# Reading a nanobody's interface with a VapC toxin

The target is a bacterial VapC family toxin from a type II toxin-antitoxin system.

Target sequence: MRKVLIDTNMYSAFKRGNKDIVSAFQHIDYIGINIVVLAELYAGFKGSKKENSNRIELESFINSPRVHFINNDMDTADFYAQIFNSLKKKGTPIPTNDIWIAASALQNGLALFTLDKHFQYVDGLILK

Starting nanobody, numbered sequentially: EVQLLESGGGLVQPGGSLRLSCAASGRTSGILAMGWFRQAPGKGREFVATILRILGDTYYGDSVKGRFTISRDNSKNTAYLQMNSLRAEDTAVYYCAALLEPTDDVDLPSEYAYWGQGTQVTVSS

Backbone model:
């Protein structure tokens, strides 16, 4: 797969230099990062002695030609509602922020590149 | 390479306001942040302010917090420094600088790869 959306844990694994993840990123033409992932990263940075460098590293990541920031909109909200109700009917809830991330992936036609297996419960979501 | 061109310096009375501009040209796609440093005669370069290009986070030196505001217009590759409530101690040559690599030390001149020629700001009655 050459176009993906990443979640917070995937960004963190890439930043740490995980060999398999760094190698996988080299073959991806489009890397999306959603506003919810930014919020989670910022929340983690706030408690850190390295807040400034962490924010500037994120700036450098988003500055890459292959990386694209993706905001939420009214269509994202519709996808969110569909996913929320589907998961409720299945009895397989996932964290609210992960529903937003899944909604963004579906809305933008992107596979989700993630380490979290609970995304498998989201109908129509392709996992890398 | 990157070229930085400052403008907007001048003479102003204490309590007055002035707005500096820094236009970046050349290979600007690698710029992570644009900032301002100032140098009074016989002194080293003092950090004034820096702004991240995409994310827009701002950083200020303690001596200018609350009086100076940094901003940018990415369509023009330009950073702005709005200086209010100016004091005699703000008299200096103001240099624009560009950051190309992540750092914890946004306030250190050595972290910035490119520099403008400077613009004089003089606060005097």
């Amino acid at each position: 797969m050459r176009k993906v959306l990443i979640d917070t844990n995937m960004y963190s694994a890439f930043k740490r230099g995980n060999k398999d993840i760094v190698s996988a990123f080299q073959h991806i033409d489009y890397i999306g990062i959603n506003i919810v992932v930014l919020a989670e990263l910022y929340a983690g940075f706030k408690g850190s002695k390295k807040e400034n460098s962490n924010r500037i590293e994120l700036e450098s990541f988003i500055n890459s030609p292959r990386v694209h920031f993706i905001n939420n909109d009214m269509d994202t909200a519709d996808f969110y509602a569909q996913i929320f109700n589907s998961l409720k009917k299945k009895g397989t809830p996932i964290p609210t922020n992960d529903i937003w991330i899944a909604a963004s992936a579906l809305q933008n036609g992107l596979a989700l590149f993630t380490l979290d297996k609970h995304f498998q419960y989201v109908d129509g979501l392709i996992l890398k | 390479e990157v070229q930085l061109l400052e403008s907007g310096g001048g003479l102003v009375q204490p309590g007055g306001s002035l707005r500096l501009s820094c236009a970046a040209s050349g290979r600007t796609s690698g710029i992570l942040a644009m900032g301002w440093f100032r140098q009074a005669p016989g002194k080293g370069r003092e950090f004034v302010a820096t702004i991240l290009r995409i994310l827009g986070d701002t950083y200020y030196g303690d001596s200018v917090k609350g009086r100076f505001t940094i901003s940018r217009d990415n369509s023009k590759n330009t950073a702005y420094l709005q200086m209010n409530s100016l004091r005699a101690e703000d008299t200096a040559v103001y240099y624009c600088a560009a950051l190309l690599e992540p750092t914890d030390d946004v306030d250190l001149p050595s972290e910035y790869a490119y520099w403008g020629q400077g613009t004089q700001v003089t606060v005097s009655s």

All structures here are predicted, and every statement about binding is computed from them rather than measured.

## The CDR1 and CDR3 contacts

What does S29G + D104E + V106E do? The binder's S29 makes a backbone hydrogen bond to target N63, D104 bonds with target K50 and S53, and V106 grazes target I56.

Result: The variant is expected to enhance affinity and becomes the parent sequence, on which further changes are made. G29 keeps the backbone bond, E104 keeps a salt bridge to K50, and E106 hydrogen-bonds to target N52, although binder L99 and P102 lose their packing. No single change can take the credit.

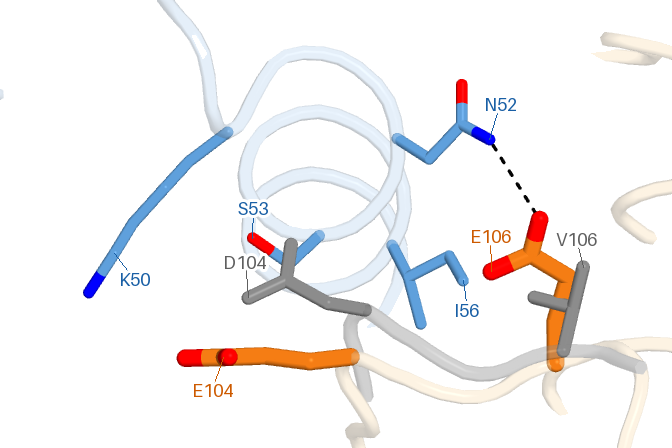
D104E + V106E near target K50, N52, S53 and I56, with old side chains gray, new ones orange and target residues blue. Each close-up shows one of several predicted models, with close polar atoms joined by dashes; the description keeps to bonds found in a majority of the models.

## Around the CDR2 hydrophobic patch

Binder L52 lies against target R55 and E59. What happens when L52D puts a charge there?

Result: A much weaker binder is expected, with no reliable model of the complex. Aspartate probably gives up nonpolar packing while bringing a negative charge close to E59.

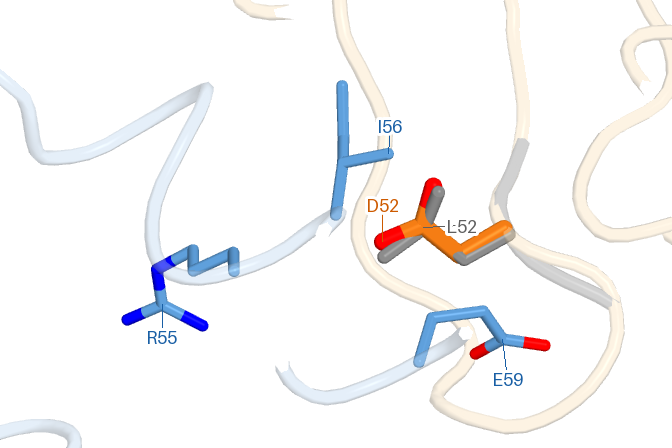
L52D laid onto the parent's pose, beside target R55, I56 and E59.

Binder I54 nestles among target E59, I62 and N63. How does I54F fare?

Result: This change is expected to reduce affinity. F54 keeps the backbone bond to E59 and touches target I62 and F69, but stops packing against E59 and N63. The ring may fit this spot less well than a branched chain.

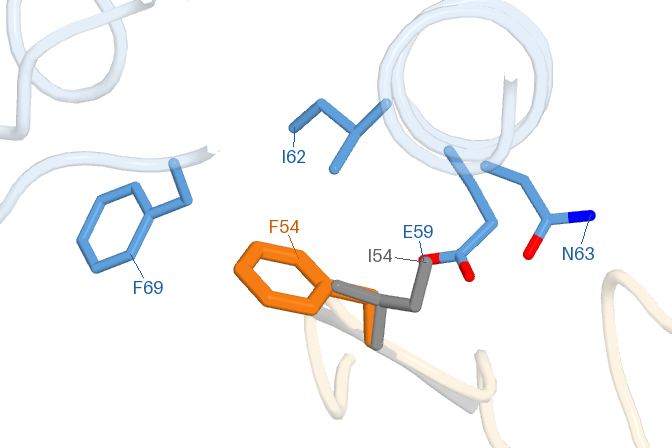
I54F with target E59, I62, N63 and F69.

What about G30K + L52V + E106S? Binder G30 skims target N63, L52 rests on target R55 and E59, and E106 hydrogen-bonds to target N52.

Result: Affinity is expected to fall sharply. No dependable pose emerges, so the three effects cannot be separated.

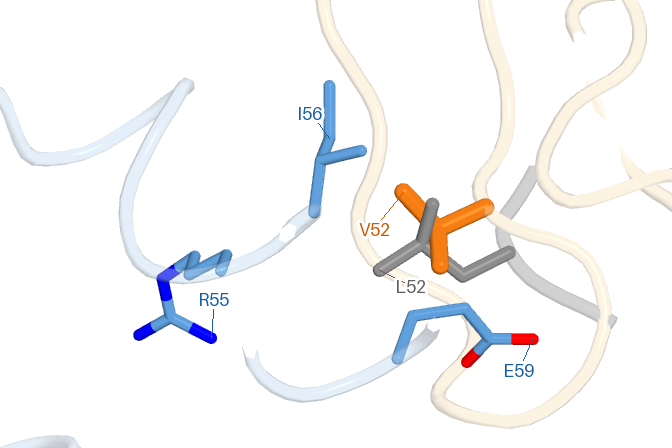
L52V with target R55, I56 and E59.

## The target helix around I56

Binder E106 both touches and hydrogen-bonds to target N52. What follows from E106V, which restores the starting residue?

Result: This variant is expected to be a stronger binder, and it becomes the parent sequence. V106 only brushes target N52 and I56, but binder L32, L99 and P102 now pack against I56. Valine may help indirectly by letting these neighbours settle. The earlier gain therefore seems to belong to S29G, D104E or both.

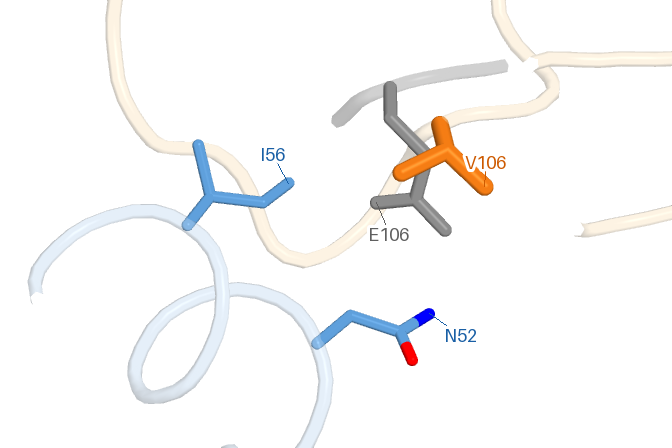
E106V with target N52 and I56.

Binder L32 contacts target I56, E59 and S60, while L99 leans on I56 and E101 grazes it. What would L32K + L99I + E101Y do?

Result: The combination is expected to reduce affinity greatly, and its placement on the target is uncertain. Lysine beside the nonpolar I56 is a plausible cause, though it is not tested alone.

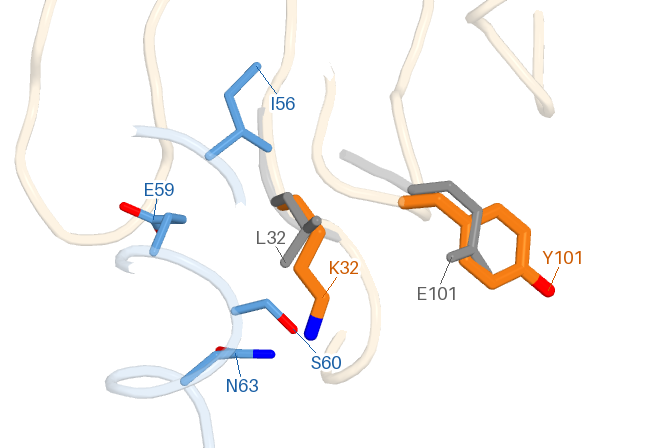
L32K + E101Y laid onto the parent's pose, near target I56, E59, S60 and N63.

How does L32K + D57W + E104M compare with the parent sequence? Besides L32, it replaces binder D57, which bonds with target Y42 and R55, and E104, which engages target K50, N52 and S53.

Result: A far weaker binder is expected, without a trustworthy pose. Suspicion again falls on L32K, but either accompanying change could contribute.

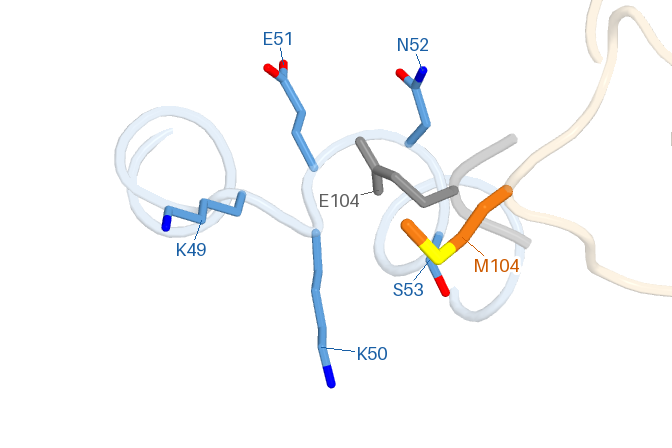
E104M with target K49 through S53.

In the current parent's model, binder L52 sits against target I56 and E59. What does L52A do?

Result: It is expected to reduce affinity substantially. A52 still touches E59 but no longer reaches I56. Since alanine adds no charge, this variant and L52D together suggest that leucine's nonpolar bulk matters.

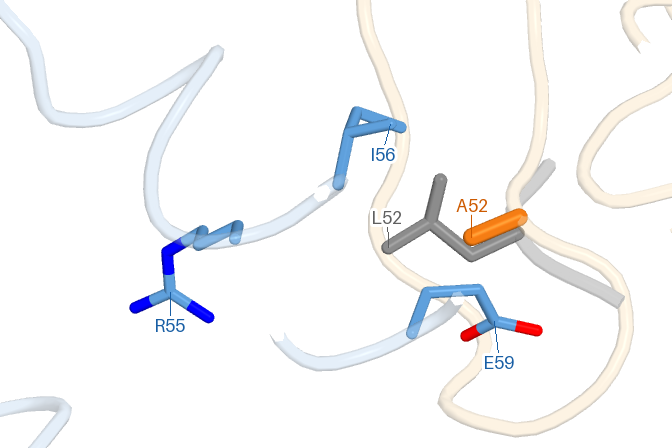
L52A with target R55, I56 and E59.

What comes of L52Q + L55M + V106K? Binder L52 meets target I56 and E59, L55 meets target L58 and E59, and V106 lightly touches target N52 and I56.

Result: Much weaker binding is expected, and the complex cannot be modelled with confidence. Losing L52 might be enough, given the single changes there.

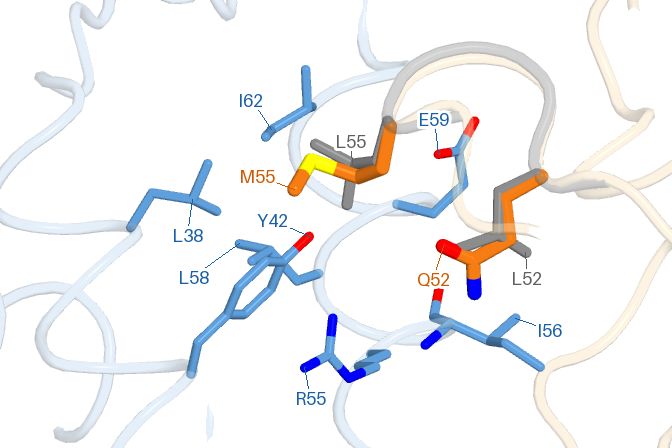
L52Q + L55M laid onto the parent's pose, near target R55, I56, L58, E59 and I62.

## Loop shape in CDR3 and CDR1

Binder T103 shares a backbone-to-backbone hydrogen bond with target S53. Does the side-chain change T103I matter?

Result: A large drop in affinity is expected. I103 only skims target S53 and I56, the bond disappears, and binder L32, L99 and P102 all come off I56. Threonine probably supports the loop shape behind these contacts.

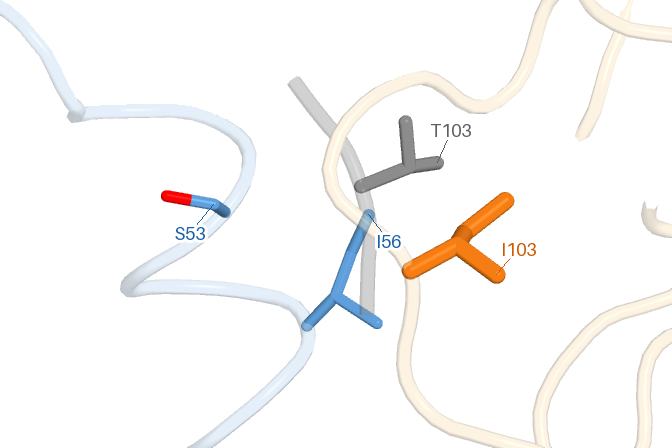
T103I with target S53 and I56.

Binder G30 makes only glancing contact with target N63. What is the effect of G30N?

Result: Affinity is expected to stay about the same, and the parent sequence keeps glycine. N30 also just grazes N63, apparently adding nothing useful.

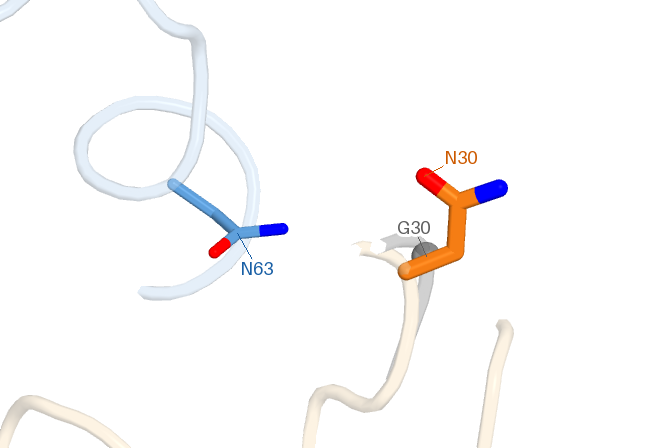
G30N with target N63.

Binder V106 hardly reaches target N52 and I56. What happens with the larger side chain of V106F?

Result: The variant is expected to be a much weaker binder. F106 packs against both residues, but backbone hydrogen bonds from binder T103 to target S53 and from binder E104 to target N52 are lost. The ring seems to gain its contacts by displacing the loop.

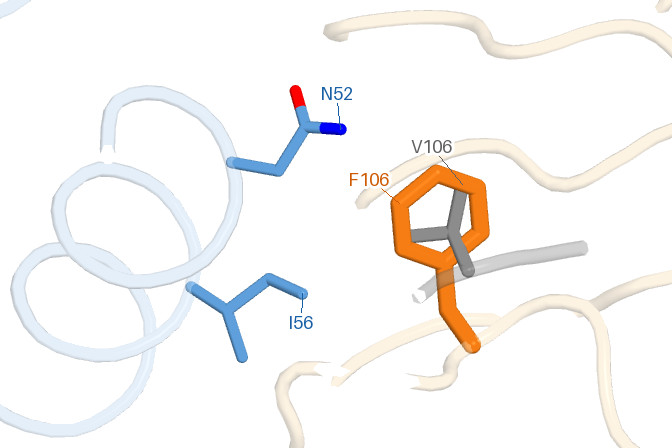
V106F with target N52 and I56.

## Side chains along the target helix

Binder L55 packs against target L58 and E59, and its backbone bonds to E59. How does L55G fare?

Result: This change is expected to reduce affinity severely, and no convincing pose is found. Glycine removes the packing surface and may also loosen CDR2.

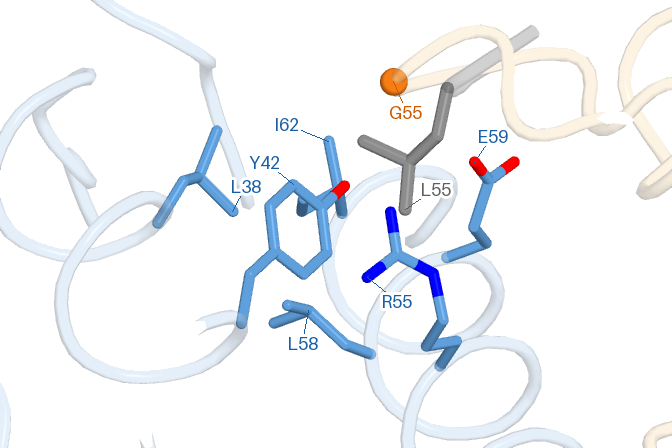
L55G with target L38, Y42, R55, L58, E59 and I62.

What about L32V + D57E + Y59L? Binder L32 touches target I56, E59 and S60, D57 bonds with target Y42 and R55, and Y59 rests on target N52.

Result: Far lower affinity is expected. With no reliable structure, the contacts cannot show which change is responsible.

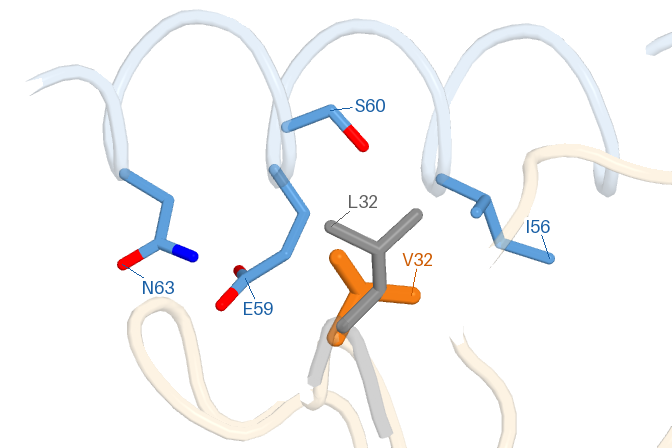
L32V with target I56, E59, S60 and N63.

Binder D57 forms a salt bridge with target R55 and a hydrogen bond with target Y42. What does D57F do?

Result: It is expected to enhance affinity and joins the parent sequence. F57 gives up both polar bonds but still packs against R55, and binder V106 now packs against target N52. An aromatic face can lie well along arginine, perhaps outweighing a salt bridge that competes with water. D57W came with other changes, so it does not rule out rings here.

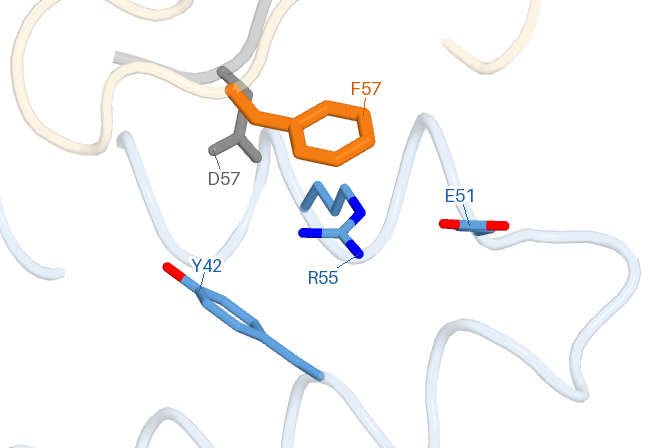
D57F with target Y42, E51 and R55.

Binder L99 packs against target I56. What follows from L99A?

Result: A much weaker binder is expected. A99 has no stable contact, binder L32 leaves target I56 and E59, and binder G29 loses its bond to target N63. New contacts elsewhere apparently do not compensate, suggesting that L99 also helps position CDR1.

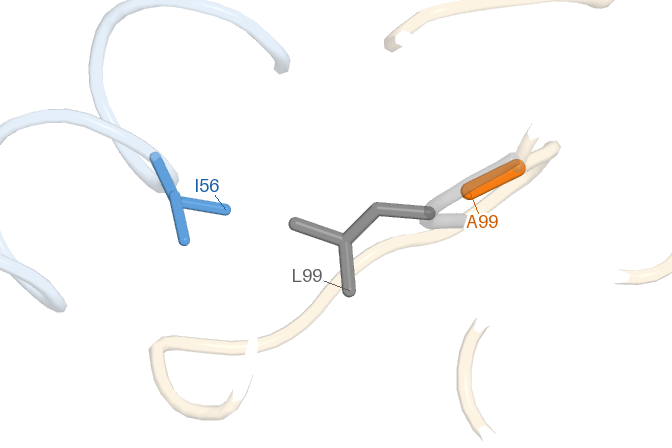
L99A with target I56.

## What this target wants from a binder

The best design carries S29G + D57F + D104E. It is expected to be a much stronger binder than the starting nanobody, and its interface is predicted with confidence.

Final sequence: EVQLLESGGGLVQPGGSLRLSCAASGRTGGILAMGWFRQAPGKGREFVATILRILGFTYYGDSVKGRFTISRDNSKNTAYLQMNSLRAEDTAVYYCAALLEPTEDVDLPSEYAYWGQGTQVTVSS

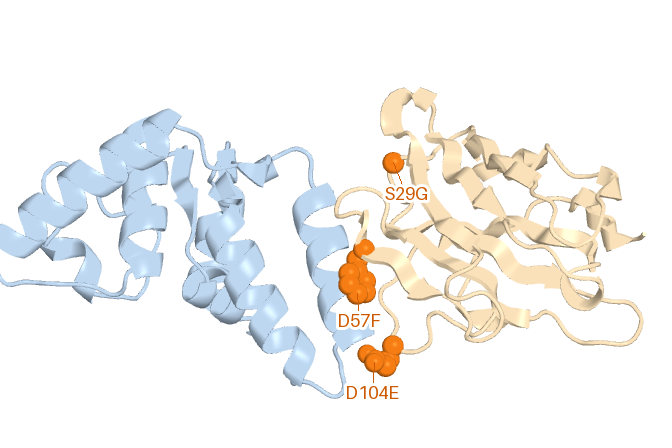
The final complex, with the target pale blue, the binder pale orange and side chains that differ from the start as orange spheres.

The predictions favor nonpolar side chains fitted closely to the target helix from N52 to N63. Binder L32, L99 and P102 gather around target I56. In CDR2, leucines at 52 and 55 and isoleucine at 54 cover the stretch from target R55 to N63, while the loop's backbone bonds to target E59. At binder position 57, phenylalanine is preferred to aspartate against target R55.

In CDR3, the predictions favor T103 and a compact valine at 106, which appear to preserve the hydrogen bonds to target N52 and S53. Binder G29 and E104 are supported only as a pair.

They argue against trimming binder L52, L55 or L99, putting aspartate at 52 or isoleucine at 103, and placing phenylalanine at 54 or 106. Keeping L32 also looks prudent, although it is only ever changed alongside other residues.